Designing a minibinder for an ASCH domain-containing protein from Leptotrichiaceae

Target sequence, possibly one domain of the protein: MNINQIIETYLKSLSEEERENTHIERYSFGNTTEMEDELALLVAKGEKKATTSLLALYDPDNERIPEKGDLNIILDSKGNEVCVTRNTRIYSVPFREVSENHAFMEGEGDKSLDYWRKVHIKFFKEEFGDKFNEDMEVLCEEFELVKL

Starting binder, 63 residues: MVKVEVEPVEDFGRPHYRLTLRDVDTGEEVVVIVPAWYVDAAGRPRLRIKNARARRLLRKARQ

This is the structural model for those sequences.
């Protein structure tokens, strides 16, 4: 699959103004090489359609916060381009209020909220340390694969 | 010890940086390409980078 061809074809469908304002970013999901590879495959298969990050990771004075319409080039652990997504919905909620539907859209494990909570509590404690708590705001991004 | 290399690059016609982060102690290496605003005026990558492995290595580099 040629990621550049997918992106160029998509961008040609937009007006000049839309093309100039379209943000494209490269990144991977997870905090280990194994997780990065597994989650990238879930996105490419259409099974992962959402992600969750701690809102505290963004400094709005110095960083851009993800928006609807953003394109994301999803990478594996080696930096290979796996697929492209477009953000369709962005919202924030306290971690404890993340819904069963969002957990299902994340596509991990059995897609249950219980599984999602177990994995993400572990992940955020690894990334944020003992300061993580379930009242912290998370940014929920929903996205769809960009297809030719 | 974490070695950090910062190389200016262009991605989709916009200024970016390629960051190469290598933990000499463990052998872990992460290469990421980030928008230019992830690097401050002094040329240092900001700690709140999206990639979790890169973020962890950047934190170690600053200790």
């Amino acid at each position: 699959m040629n990621i550049n061809q997918i992106i160029e074809t998509y961008l040609k469908s937009l007006s000049e103004e839309e093309r100039e304002n379209t943000h494209i970013e490269r990144y991977s999901f997870g905090n280990t090489t194994e997780m990065e590879d597994e989650l990238a495959l879930l996105v490419a298969k259409g099974e992962k359609k959402a992600t969750t990050s701690l809102l505290a990771l963004y400094d709005p004075d110095n960083e851009r916060i993800p928006e609807k319409g953003d394109l994301n080039i999803i990478l594996d652990s080696k930096g290979n381009e796996v697929c492209v997504t477009r953000n369709t919905r962005i919202y924030s909620v306290p971690f404890r209020e993340v819904s069963e539907n969002h957990a299902f859209m994340e596509g991990e494990g059995d897609k249950s909220l219980d599984y999602w909570r177990k994995v993400h509590i572990k992940f955020f404690k690894e990334e944020f340390g003992d300061k993580f708590n379930e009242d912290m705001e998370v940014l929920c991004e929903e996205f769809e694969l960009v297809k030719l | 010890m974490v070695k950090v290399e910062v190389e200016p690059v262009e991605d989709f016609g916009r200024p970016h940086y390629r960051l190469t982060l290598r933990d000499v102690d463990t052998g872990e290496e992460v290469v990421v390409i980030v928008p230019a605003w992830y690097v401050d005026a002094a040329g240092r990558p900001r700690l709140r980078i999206k990639n979790a492995r890169a973020r962890r290595l950047l934190r170690k580099a600053r200790q």

The site centres on a target strand bearing E25, R26 and Y27. Around it, the target offers a hydrophobic patch (I7, I24, I73), a polar stretch from N31 to E36, and a loop carrying N62, E63 and R64.

All structures here are computed, as is every verdict on whether binding rises, falls or holds; nothing is measured. Each candidate is compared with the parent sequence, the best design so far, and its mutations carry forward only where stated. Below, residues belong to the binder unless marked as the target's.

1. Problem: Strand residue D11 lies against target R26 and forms a salt bridge with it. How does binding shift, if at all, with D11M? Solution: Predicted binding shifts sharply downward. Methionine only grazes target R26 and E81, while P35 and W37 lose their packing. Removing the charge pair probably contributes.

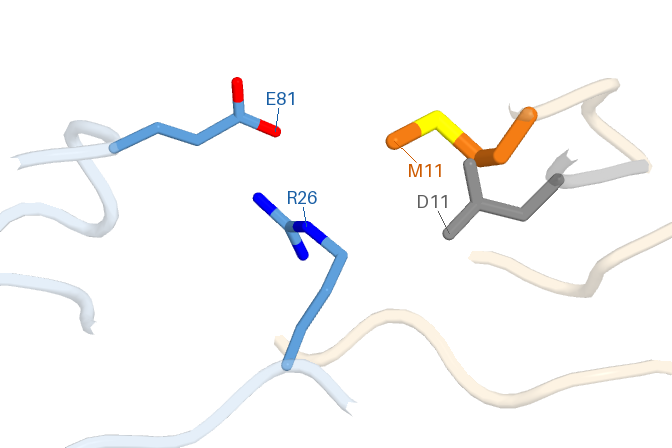
D11M beside target R26 and E81, with the old side chain gray, the new one orange and target residues blue. Throughout, dashed lines are the polar contacts of just the one model drawn; only those that persist from model to model count as bonds in the text.

2. Problem: D11E lengthens the acid that pairs with target R26. In which direction does affinity move? Solution: Downward; modelled affinity drops steeply. The salt bridge survives, but the packing against target R26 goes, and R55 leaves target L57. Aspartate's short reach seems to matter along with its charge.

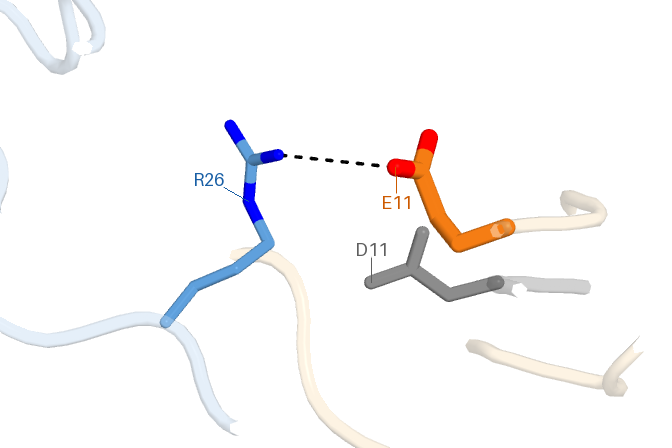
D11E beside target R26.

3. Problem: Helix residue R53 rests on target N31, T32, T33 and E36, pairs with that glutamate, and hydrogen-bonds to the backbone of target S77. Does R53A improve binding, or is it a liability? Solution: It is a severe predicted liability. The binder can no longer be placed reliably, which suggests that arginine provides an anchor that a methyl group cannot.

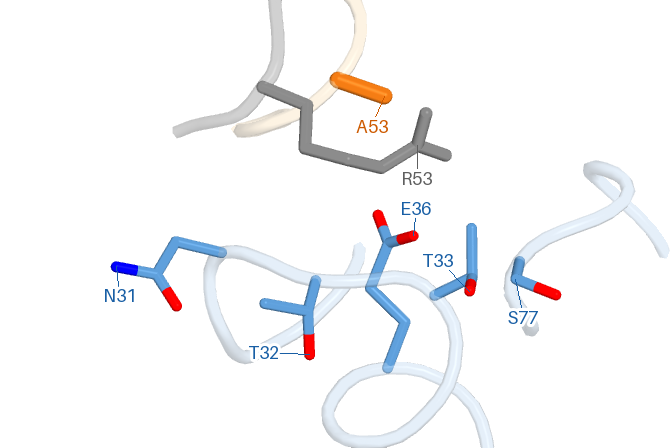
R53A with target N31, T32, T33, E36 and S77.

4. Problem: W37 touches target E63 and R64, R46 touches target N62, and A52 touches target N31. How does binding respond to W37T/R46H/A52K? Solution: It shifts far downward in the prediction. T37 has no lasting contact, H46 stays on target N62, and K52 meets target G30, N31 and F123 and pairs with target E127. Losing the aromatic ring may hurt, but the mutations cannot be judged separately.

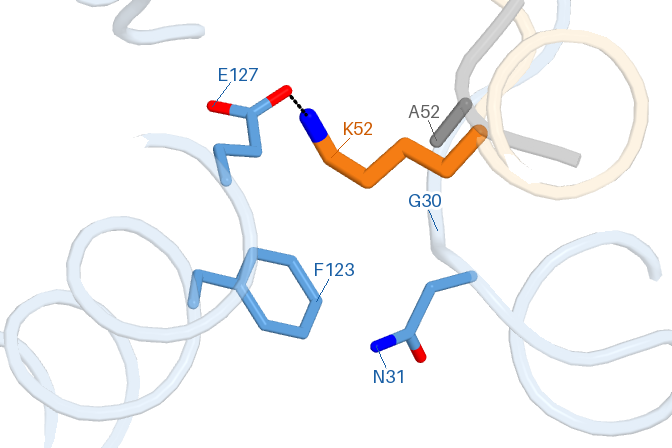
A52K with target G30, N31, F123 and E127.

5. Problem: Strand residue I33 only brushes target R26. Which way does I33W move affinity? Solution: Downward; a large drop is expected. Tryptophan does settle against target R26, and F12 gains target N4, but F12, P35 and W37 each lose an existing contact. The bulky ring may push the binder out of position.

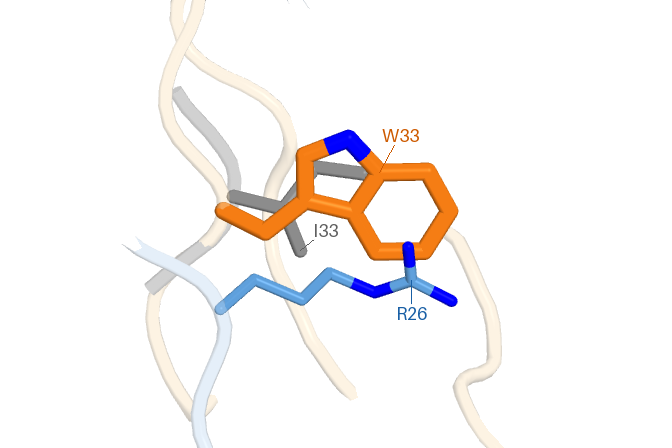
I33W beside target R26.

6. Problem: D11P replaces the acidic partner of target R26. Is it an improvement or a liability? Solution: A predicted liability, though milder than D11M or D11E. Proline makes no stable contact and P35 leaves target E25, while F12, R14 and Y38 gain packing. Those gains may partly offset the missing salt bridge.

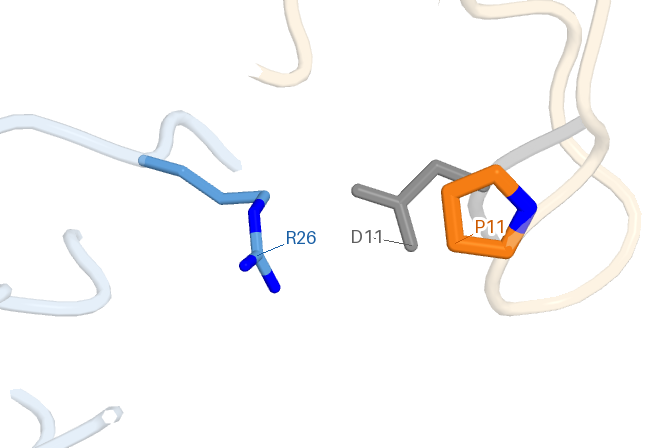
D11P beside target R26.

7. Problem: Strand residue P35 sits against target E25. How does binding shift, if at all, with P35H? Solution: Computed binding shifts strongly downward. Histidine hydrogen-bonds to target E25 and the target I24 backbone, but W37 loses its packing and Y38 its hydrogen bond. Compact proline may be what lets these neighbours seat properly.

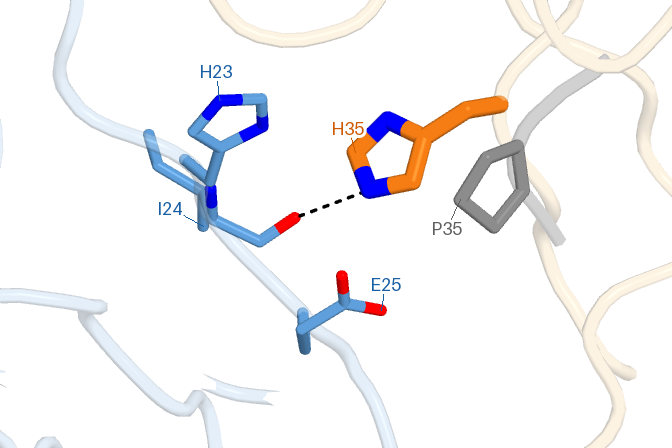
P35H with target H23, I24 and E25.

8. Problem: Loop residue W37 leans on target E63 and R64. In which direction does W37Y shift affinity? Solution: Upward; predicted affinity rises, and W37Y enters the parent sequence. Tyrosine touches the same residues, so the contacts do not explain the gain. A smaller, more polar ring may suit this charged surface.

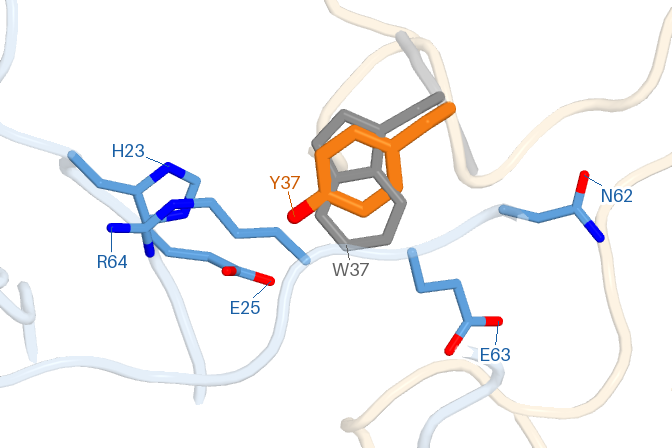
W37Y with target H23, E25, N62, E63 and R64.

9. Problem: Loop residue K50 contacts target E25, Y27 and Y58, forming a salt bridge with the glutamate. Does K50R help binding or harm it? Solution: Neither; it is predicted to be roughly neutral and is not kept. Arginine moves the salt bridge to target E141 and hydrogen-bonds to target Y27, while R56 loses its bond to target N31. Gains and losses plausibly cancel.

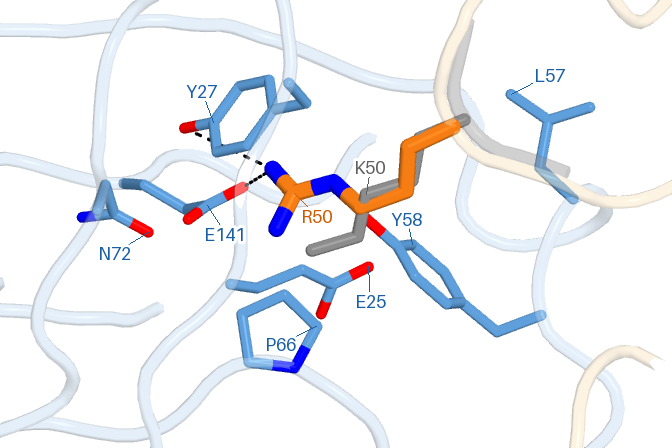
K50R with nearby target residues, including E25, Y27, Y58 and E141.

10. Problem: F12 covers target I7, I24 and I73, R46 touches target N62, and R53 grips the target's polar stretch. How does binding shift with F12K/R46Y/R53H? Solution: Far downward, by prediction, with no dependable binding arrangement. A charge on the hydrophobic patch and the loss of R53 are both plausible causes, but neither is isolated.

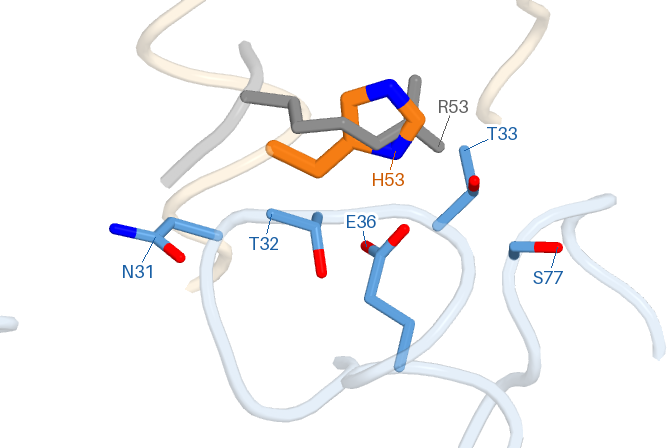
R53H with target N31, T32, T33, E36 and S77.

11. Problem: Strand residue R14 hydrogen-bonds to the backbone of target E20 and T22. Which way does R14Y move affinity? Solution: Downward; modelled affinity falls greatly. Tyrosine bonds to the target I24 backbone instead, and P35 and Y37 lose their packing, although R48 and N51 gain polar contacts. Flexible arginine, with several hydrogen-bond donors, probably fits the target's carbonyls better.

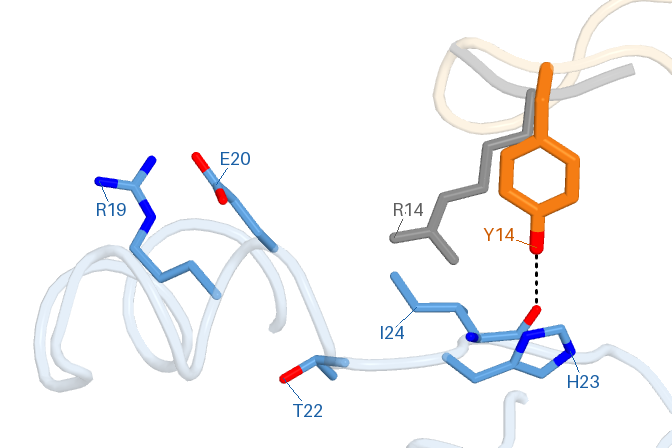
R14Y with target R19, E20, T22, H23 and I24.

12. Problem: Loop residue Y38 now only skims target E25 and E63. Does Y38R improve binding, or is it a liability? Solution: It is a major predicted liability. R38 pairs with target E25 and R48 with target E63, yet P35 leaves target E25 and R48 leaves target D59. The added salt bridges apparently cannot make up for the disturbed fit.

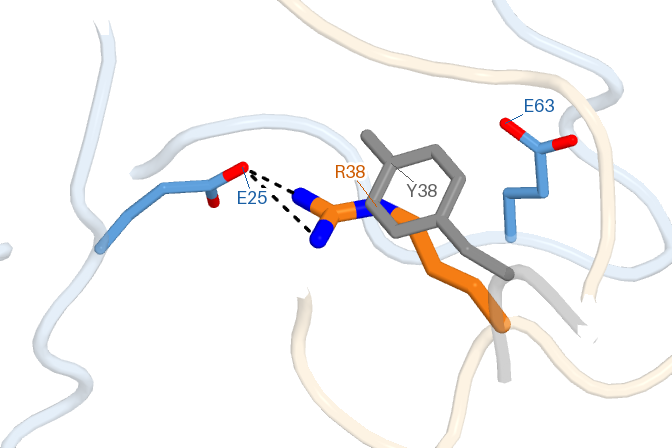
Y38R with target E25 and E63.

13. Problem: P35 still rests on target E25 in the parent sequence carrying Y37. How does binding shift with P35H here? Solution: Predicted binding again shifts far downward. Histidine touches and hydrogen-bonds to target E25, but Y37, R46 and R48 lose packing. In both backgrounds it seems to unsettle other contacts.

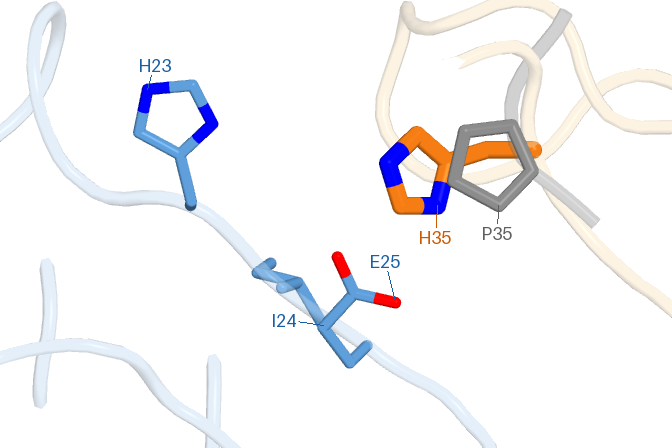
P35H with target H23, I24 and E25.

14. Problem: P35 meets target E25, Y38 grazes target E25 and E63, and A52 meets target N31. In which direction does P35K/Y38R/A52R shift affinity? Solution: Downward; a steep fall is expected. R52 spreads over target G30, N31 and F123, but K35 hardly reaches target H23 and R38 finds no steady partner. Y38R is unfavorable alone and may contribute, though each mutation's share is unknown.

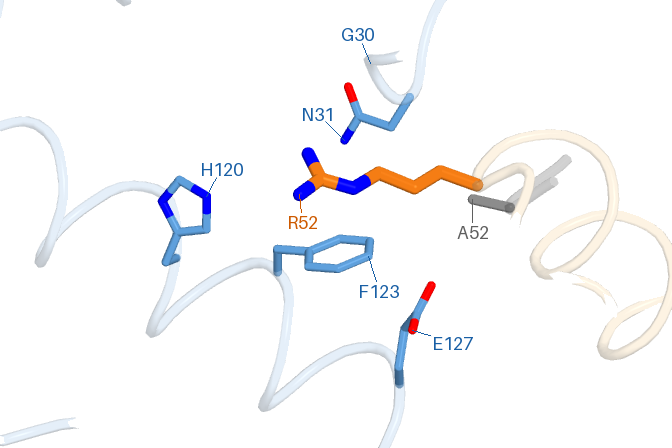
A52R with target G30, N31, H120, F123 and E127.

15. Problem: D11 pairs with target R26, F12 covers the hydrophobic patch, and R53 pairs with target E36. Is D11E/F12Y/R53E an improvement or a liability? Solution: A serious computed liability, leaving the binder's placement uncertain. E53 could repel target E36, and D11E is already costly alone, so the effect of F12Y cannot be read from this candidate.

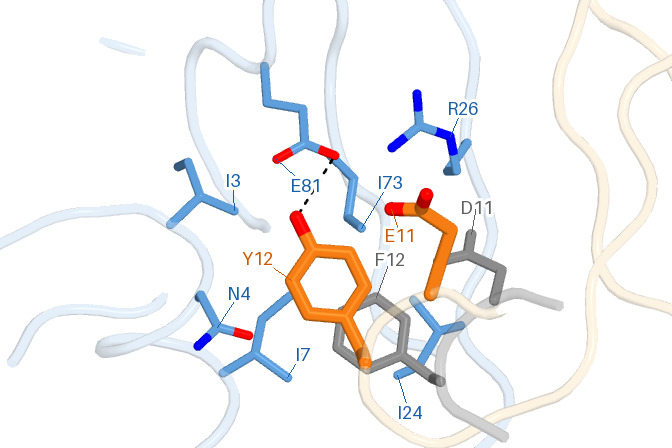
F12Y and D11E with nearby target residues, including I7, I24, R26 and I73.

16. Problem: R46 touches target N62, K50 contacts target E25, Y27 and Y58, and R55 lies on target L57 and pairs with target E127. How does binding shift, if at all, with R46P/K50R/R55N? Solution: Predicted binding shifts upward, and all three mutations join the parent sequence. P46 and N55 make no persistent contact. R50 retains the salt bridge to target E25, reaches target P66, and bonds to the backbones of target S28 and R64, despite the latter's nearby positive charge. Y37 gains a hydrogen bond to target E25. A reshaped loop may help, but no single mutation earns the credit.

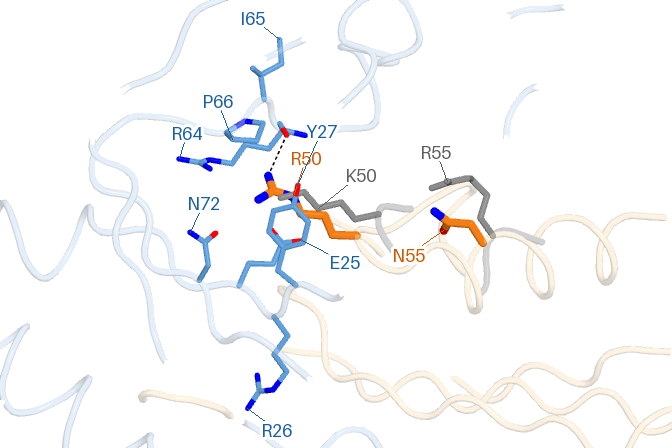
K50R and R55N with nearby target residues, including E25, Y27, R64 and P66.

17. Problem: Strand residue H16 has no stable contact with the target. Which way does H16S move affinity? Solution: Upward; computed affinity rises, and H16S joins the parent sequence. Serine has no stable contact either, but F12 gains target E8 and P35 gains target H23. R50 switches its salt bridge to target E141 and loses both its bond to target R64 and that close like-charge approach. The benefit is presumably indirect.

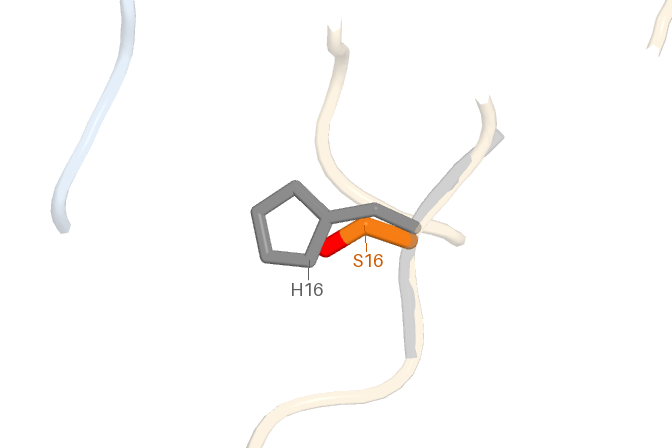
H16S, with no target residue near enough to draw.

18. Problem: Helix residue R56 touches target N31, bonds to its backbone, and pairs with target E127. Does R56K improve binding, or is it a liability? Solution: Neither; predicted binding is about the same, and R56 stays. Lysine holds none of these contacts, and F12 loses target E8, so these interactions may contribute little.

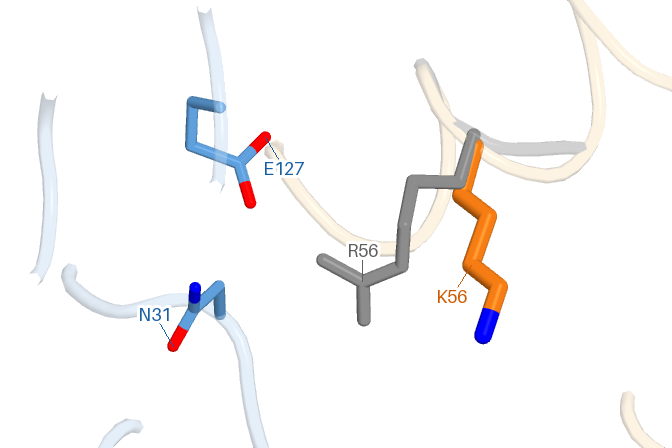
R56K with target N31 and E127.

19. Problem: F12 contacts target N4, I7, E8, I24 and I73, V32 brushes target R26 and L75, and R50 engages target E25, Y27, S28 and E141. How does binding shift with F12W/V32W/R50S? Solution: Modelled binding shifts sharply downward. W32 lies across target R26, Y27, S28 and L75, but W12 misses target I73, and S50 gives up target E25 and E141. These losses may outweigh the added packing, though no single cause is isolated.

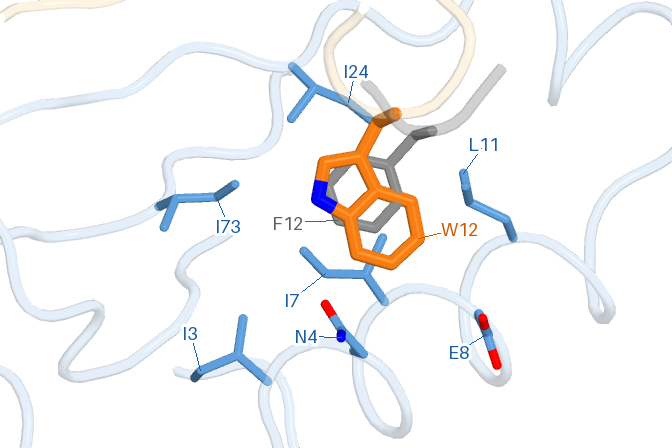
F12W with nearby target residues, including N4, I7, E8, I24 and I73.

The best design overall is candidate 17, which carries H16S/W37Y/R46P/K50R/R55N. Its interface is modelled with confidence, and it is predicted to bind far better than the starting binder.

Final sequence: MVKVEVEPVEDFGRPSYRLTLRDVDTGEEVVVIVPAYYVDAAGRPPLRIRNARANRLLRKARQ

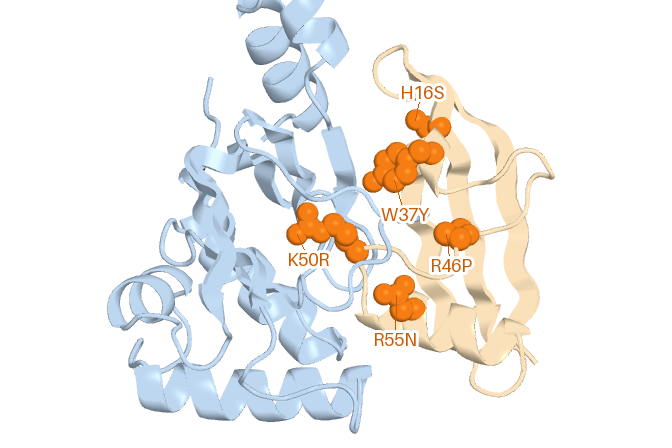
The final complex, with the target pale blue, the binder pale orange and side chains that differ from the start as orange spheres.

For this target, the predictions favor arginine at binder position 53 against the polar stretch, aspartate at 11 opposite target R26, and arginine at 14 along the target backbone. Around target E25, they favor compact proline at 35 and tyrosines at 37 and 38. Phenylalanine at 12 appears to suit the hydrophobic patch, although its replacements come only in combinations. Position 50 accepts either long basic side chain near target E25 and E141. Serine at 16 seems to help indirectly, while P46 and N55 are supported only together with R50.

The predictions disfavor removing R53, lengthening or neutralizing D11, and placing tyrosine at 14, tryptophan at 33, histidine at 35 or arginine at 38. Above all, they argue against gaining one new contact at the expense of the packing around it.